The target was an ESAT-6-like protein from Actinomycetes.

Target sequence: MSRFQVDSGAVEGASAAVAGSAGAISTEVDAMMRHLLDLQSTWQGAASTSFQGVVAQWRSTQEQVRTSLESIGQALASTGRTYEAAEADAVRVFSR

Starting binder: MSKEEKRAKLIAEVFKDQKKLFKHFVKIVEKNPELAEVLVDQAEQSYEMLKEIKEEFEEELEEEGEDVDDEELEKLLKKLKKLKKKR

Structure prediction before any mutation:
């Protein structure tokens, strides 16, 4: 009857992996942004202005990626907590 | 170090940064196919940006001996596009 066994550790592990990837991406985005800004400073005139627009668009897309990863990580973490609560309730019933 | 040498090294660093990002994108899409659209779109935009930079400074990169390894970037982008199609 109470074999609704959910591997909450696997769900939490997937959530941690997504969070870790989001962190790694954030770190690399910051590094790349710094290098792009330094590179932009070596250009002059209209070419610099056009490049500035490309960098701004790139940055905006990176923020969308980061936000999407954060949303998925939060959804996975919430699912894990839900499974843990259900598992704890089952244990209490059996412990009686 | 000359201005041209510093710029060539910065370009190489930007390519290296992008390669690391693409590797992370591959891992994420393999486990989270719903993100493929956003990540492939970003990857394509970044690749086009880097291609324009390489073309603009191709002679400078060659003279300064900087190899940006854009072949690996292209390979990673193709892999991301293939993963997106599996959705």
């Amino acid at each position: 009857m109470s074999r609704f066994q959910v591997d909450s550790g696997a769900v939490e592990g997937a959530s941690a992996a997504v969070a870790g990837s989001a962190g790694a991406i954030s770190t690399e985005v910051d590094a790349m942004m710094r290098h792009l800004l330094d590179l932009q400073s070596t250009w002059q005139g209209a070419a610099s202005t056009s490049f500035q627009g490309v960098v701004a668009q790139w940055r905006s897309t990176q923020e969308q990626v980061r936000t999407s990863l954060e949303s998925i990580g939060q959804a996975l973490a919430s699912t894990g907590r839900t499974y843990e609560a259900a598992e704890a309730d089952a244990v209490r019933v059996f412990s009686r | 170090m000359s201005k041209e040498e510093k710029r060539a090294k910065l370009i190489a660093e930007v390519f290296k940064d992008q390669k690391k990002l693409f590797k992370h994108f591959v891992k994420i899409v393999e486990k989270n196919p719903e993100l493929a659209e956003v990540l492939v779109d970003q990857a394509e935009q970044s690749y086009e940006m880097l291609k324009e930079i390489k073309e603009e400074f191709e002679e400078e990169l060659e003279e300064e001996g900087e190899d940006v390894d854009d072949e690996e970037l292209e390979k990673l982008l193709k892999k991301l596009k293939k993963l997106k199609k599996k959705r």

Every structure and outcome described here was predicted by computation, and none was measured.

## Variant 1: F25Y

F25Y, in the binder's first helix, improved the modelled interface. Tyrosine kept phenylalanine's packing against target Ile25 and added a hydrogen bond to target Gln62, suggesting that a hydroxyl on this ring was useful. This variant became the running best.

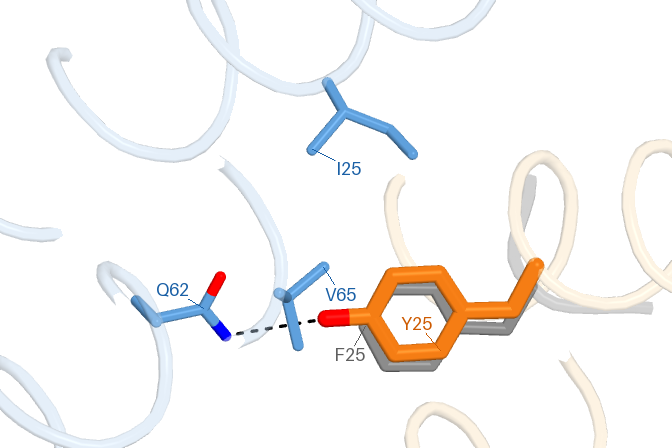
F25Y is shown with the old side chain in gray, the new one in orange, and target Ile25, Gln62 and Val65 in blue. Here and below, any dashes link polar atoms that lie close in one sampled model; the discussion ignores those that don't recur across predictions.

## Variant 2: L10I+S46T

With L10I+S46T, the modelled interface deteriorated sharply. In the first helix, Ile10 kept contact with target Asp38 but traded Leu39 for His35. In the second, Thr46 retained serine's hydrogen bond to target Trp58 and also packed against it. Binder Asp17 and Leu21 lost packing on target Met32, Glu28 and Val29. Neither replacement could be blamed individually, and the pair was dropped.

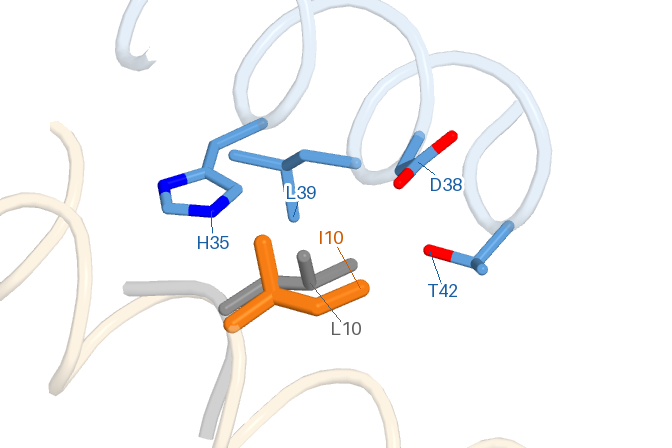
L10I is shown with target His35, Asp38, Leu39 and Thr42.

## Variant 3: K27R

K27R left the modelled interface about as good as the running best's. Neither positively charged side chain made lasting contact with the target from this first-helix position, so Lys27 stayed.

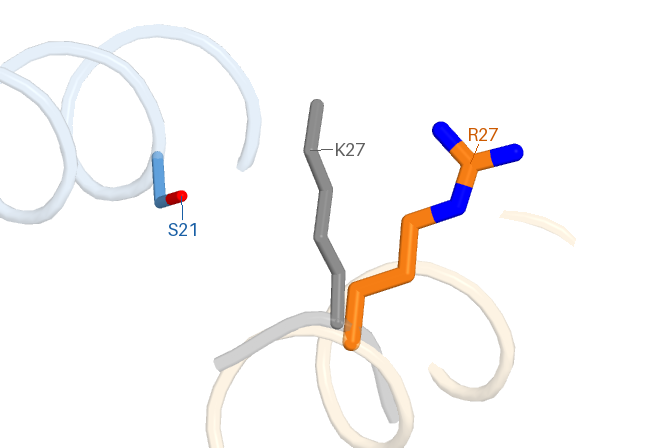
K27R is shown with target Ser21.

## Variant 4: L10R

L10R underperformed the running best in silico. Like leucine, arginine packed on target Asp38 and Leu39, and it added a salt bridge to Asp38, but binder Arg7 lost its packing on target Thr42. The charge pair apparently did not make up for giving up a compact, nonpolar side chain.

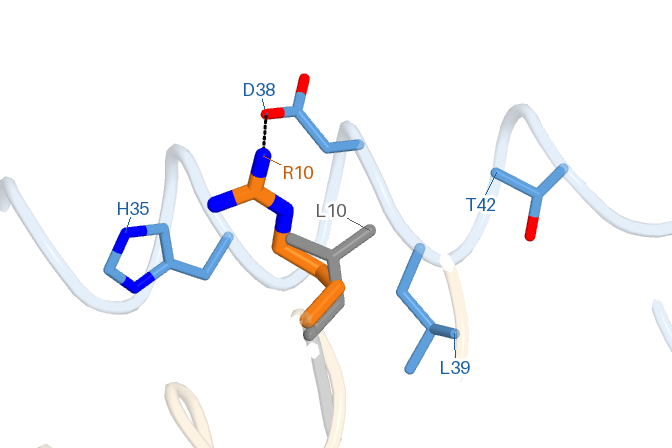
L10R is shown with target His35, Asp38, Leu39 and Thr42.

## Variant 5: L10N

The modelled interface deteriorated with L10N. Asparagine packed on target His35 and hydrogen-bonded to its backbone, but gave up leucine's contacts with Asp38 and Leu39. Together with the arginine result, this suggested a preference for nonpolar packing here, and Leu10 remained.

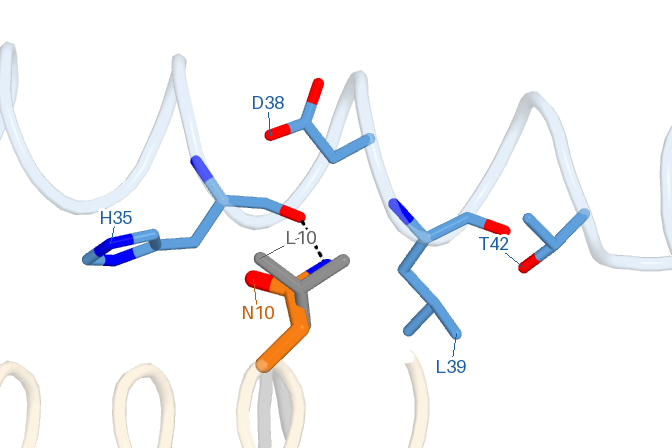
L10N is shown with target His35, Asp38, Leu39 and Thr42.

## Variant 6: V14L+K27Q

V14L+K27Q performed much like the running best in silico. The larger Leu14, in the first helix, added target Met32 to valine's contacts with His35 and Leu36, while Gln27, like lysine, found no steady partner. Extra packing appeared along the second helix too, yet brought no net benefit, and neither replacement was kept.

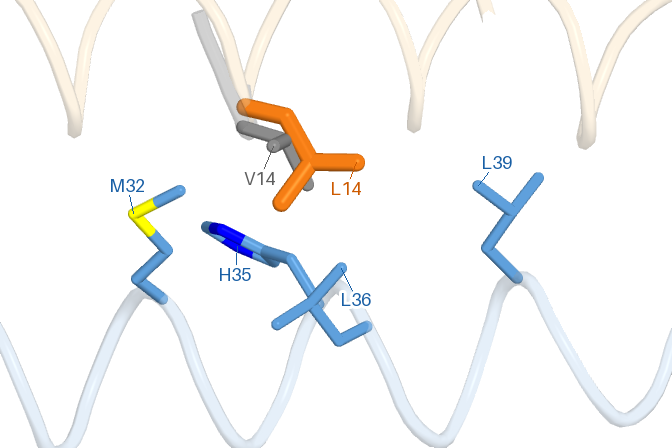
V14L is shown with target Met32, His35, Leu36 and Leu39.

## Variant 7: E13Y

E13Y neither improved nor worsened the modelled interface appreciably. Glutamate and tyrosine both rested against target His35, so this first-helix contact seemed not to need a negative charge. Glu13 was retained.

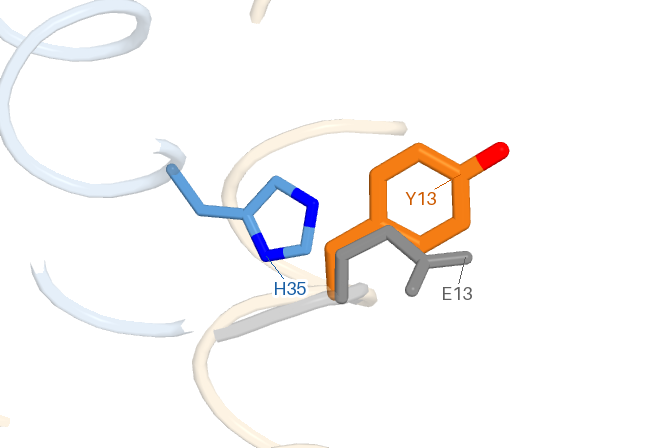
E13Y is shown with target His35.

## Variant 8: M49N

In silico, M49N underperformed the running best. From the second helix, methionine had reached target Leu36, Val54 and Trp58; the shorter asparagine lost Leu36. A polar amide was probably a poor match for this hydrophobic patch, and Met49 stayed.

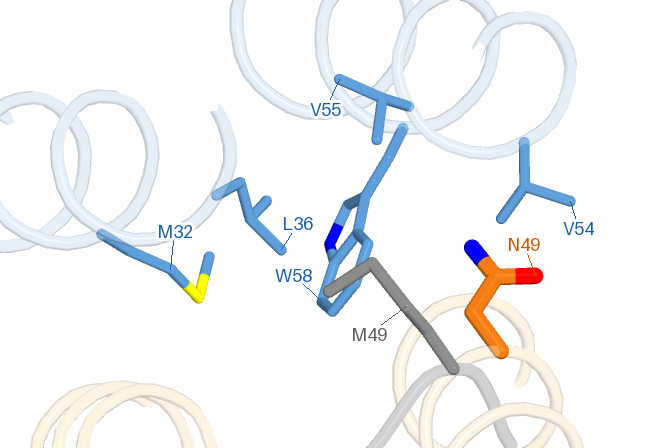
M49N is shown with target Met32, Leu36, Val54, Val55 and Trp58.

## Variant 9: L21I+V38L

L21I+V38L outperformed the running best in silico. In the first helix, Ile21 kept target Glu28 and Val29 but let go of Ile25. In the second, Leu38 packed on target Val65 and Ser68, which the shorter valine had only grazed. Binder Val14 also gained contact with target Met32, and binder Asp17 reached Ala31 and hydrogen-bonded to the Met32 backbone. The helices may have fitted more snugly, though the two contributions could not be separated. Both replacements were carried forward.

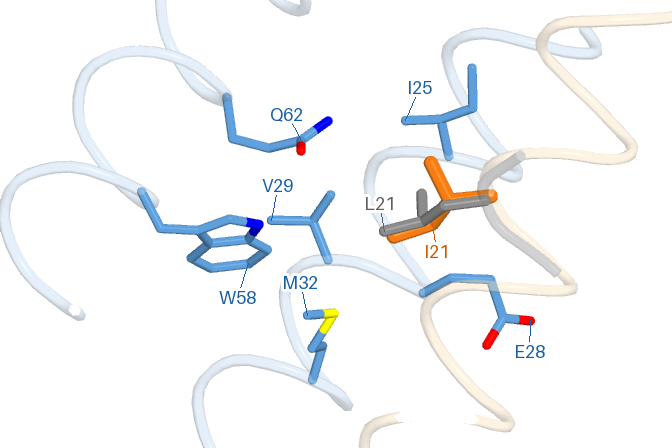
L21I is shown with target Ile25, Glu28, Val29, Met32, Trp58 and Gln62.

## Variant 10: Q42S

The modelled interface improved with Q42S, in the second helix. Glutamine had packed on target Thr61, Gln62 and Val65 and hydrogen-bonded to Gln62; serine kept only the hydrogen bond. Binder Asp17 and Tyr25 also lost some packing, so the contacts did not explain the gain. Perhaps a small side chain made the same bond with less crowding. This became the running best.

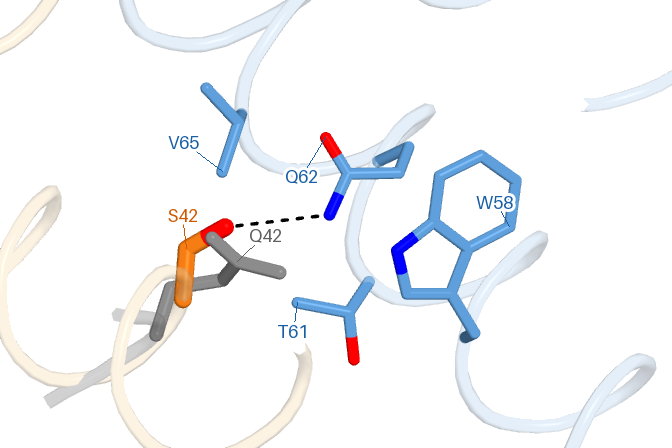
Q42S is shown with target Trp58, Thr61, Gln62 and Val65.

## Variant 11: Y25F

Y25F, which restored the original residue, underperformed in silico. Phenylalanine packed on target Ile25 and gained Val65, but could not hydrogen-bond to Gln62. The two opposite swaps thus agreed that the hydroxyl probably mattered, and Tyr25 was kept.

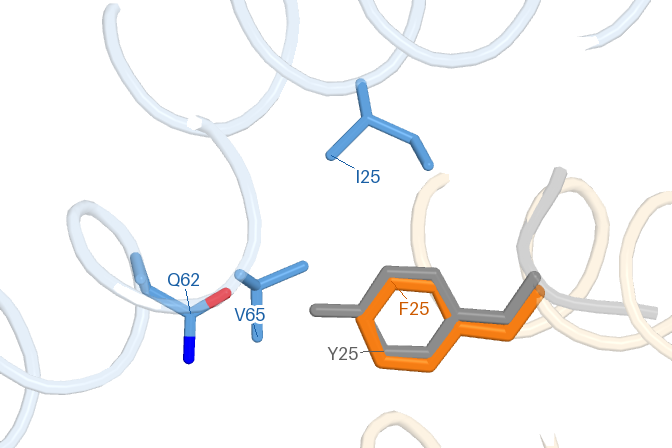
Y25F is shown with target Ile25, Gln62 and Val65.

## Variant 12: A12K

With A12K, the modelled interface was essentially unchanged. Neither alanine nor lysine engaged the target from this spot in the first helix, leaving the new charge without a target partner. Ala12 remained.

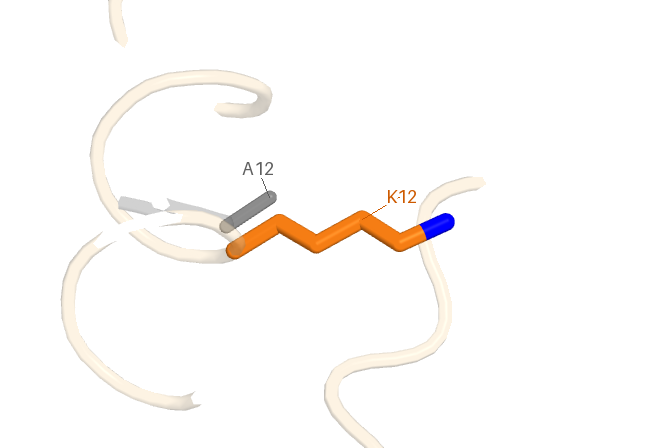
A12K is shown with no target residue near enough to be drawn.

## Variant 13: N32E

N32E roughly matched the running best in silico. In the loop between the binder's helices, asparagine had only brushed target Val18 and Leu76, whereas the longer glutamate packed on Leu76. A charged group plausibly had little to gain beside a leucine, and the replacement was not adopted.

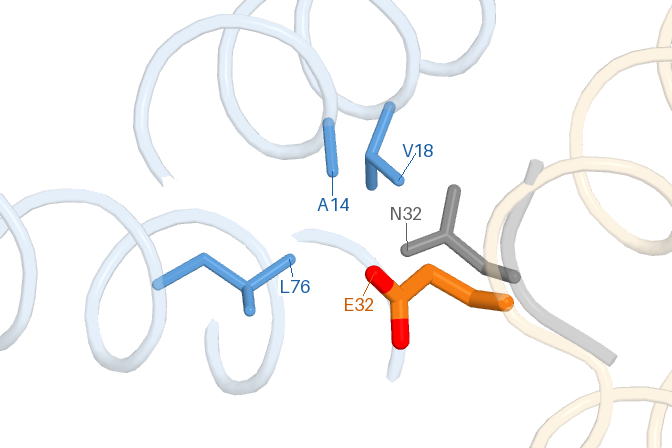
N32E is shown with target Ala14, Val18 and Leu76.

## Variant 14: V14I

The modelled interface held steady with V14I. Isoleucine added target Leu39 to valine's contacts with Met32, His35 and Leu36. As with the earlier leucine-containing variant, more bulk brought no advantage, suggesting that valine already sufficed. Val14 stayed.

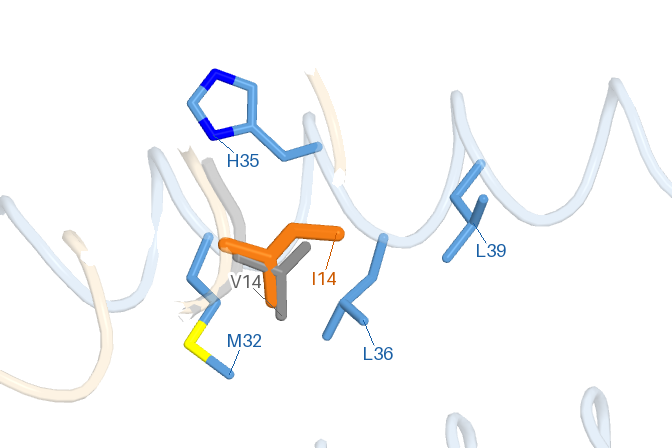
V14I is shown with target Met32, His35, Leu36 and Leu39.

## Variant 15: K20E

K20E made little difference to the modelled interface. Both side chains lay against target Glu28 from the first helix. Reversing the charge beside an acid might have been expected to hurt, but lysine had formed no salt bridge there, which may explain the tolerance. Lys20 was retained.

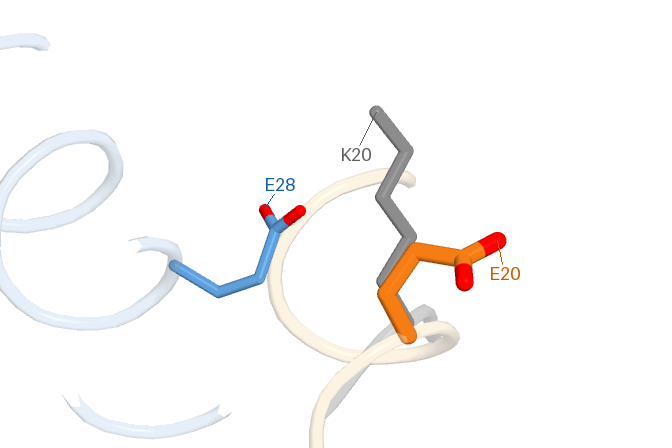
K20E is shown with target Glu28.

## Variant 16: L10I

On its own, L10I came out about level with the running best in silico. Isoleucine kept target Asp38 and Leu39 and added His35, consistent with a nonpolar preference here. This pointed to S46T, or the combination, as the cause of the sharp decline with L10I+S46T, although the binder had changed elsewhere since. Leu10 stayed.

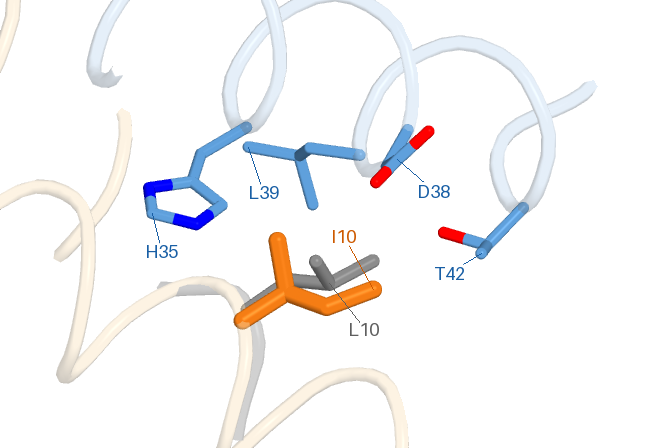
L10I is shown with target His35, Asp38, Leu39 and Thr42.

## Variant 17: L35I

L35I had no appreciable effect on the modelled interface. Both isomers packed on target Ile72 from the second helix, so the position of the branch seemed unimportant. Leu35 remained.

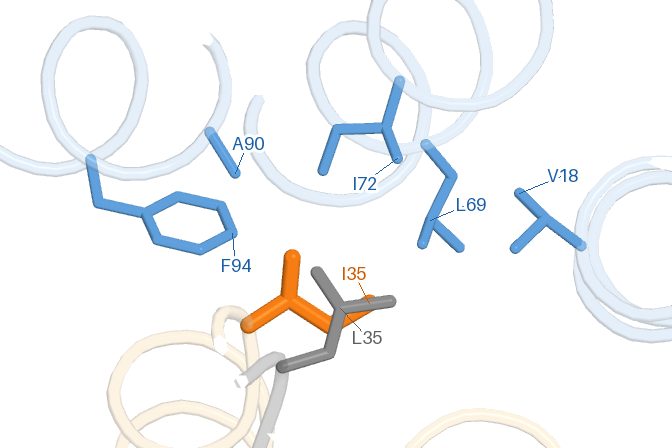
L35I is shown with target Val18, Leu69, Ile72, Ala90 and Phe94.

## Variant 18: E13R

In silico, E13R performed on a par with the running best and was not kept. Arginine lay against target His35 just as glutamate and tyrosine had, suggesting that this contact cared little about charge.

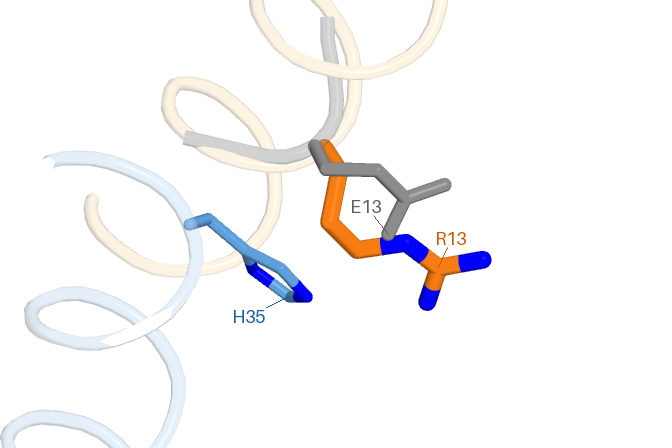
E13R is shown with target His35.

## What the predictions favor

The overall best was variant 10, carrying L21I+F25Y+V38L+Q42S. It outperformed the starting binder in silico by a wide margin, and its interface was predicted with confidence.

Final binder: MSKEEKRAKLIAEVFKDQKKIFKHYVKIVEKNPELAELLVDSAEQSYEMLKEIKEEFEEELEEEGEDVDDEELEKLLKKLKKLKKKR

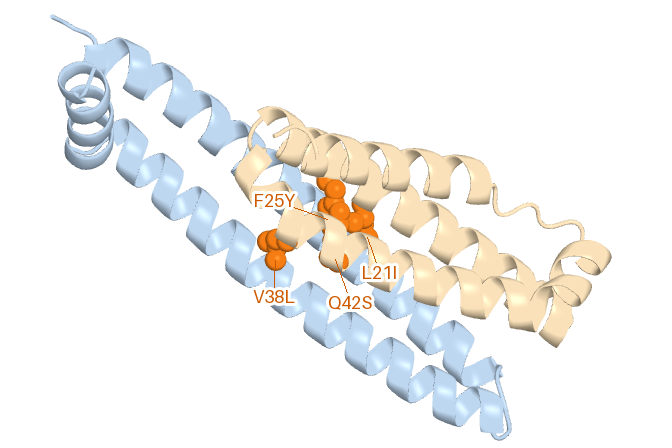
The final complex is shown with the target in pale blue, the binder in pale orange, and the side chains that differ from the start as orange spheres.

The predictions favored two helices presenting nonpolar side chains to the target's hydrophobic surface. On the binder, that meant leucine or isoleucine at position 10 against target Leu39, an aliphatic residue at 14 against Met32 and Leu36, and methionine at 49 against Leu36, Val54 and Trp58. Leucine or isoleucine suited position 35, beside target Ile72. Binder Ile21 and Leu38, facing target Val29 and Val65 respectively, were favored as a pair.

Around target Gln62, the models preferred hydroxyl groups, from binder Tyr25 and the small Ser42. Binder Ser46 hydrogen-bonded to target Trp58. Arg7, Asp17 and Gln45 of the binder supplied further hydrogen bonds, and its Ile53 and Phe57 packed on target Phe51 and Trp43, but these five were never varied.

The predictions argued against arginine or asparagine at binder position 10, asparagine at 49, removing the Tyr25 hydroxyl and, less certainly, threonine at 46. Positions 12, 13, 20, 27 and 32 tolerated the replacements tried without benefit. Keeping a side chain's chemistry matched to its surroundings appeared to matter more than simply adding contacts.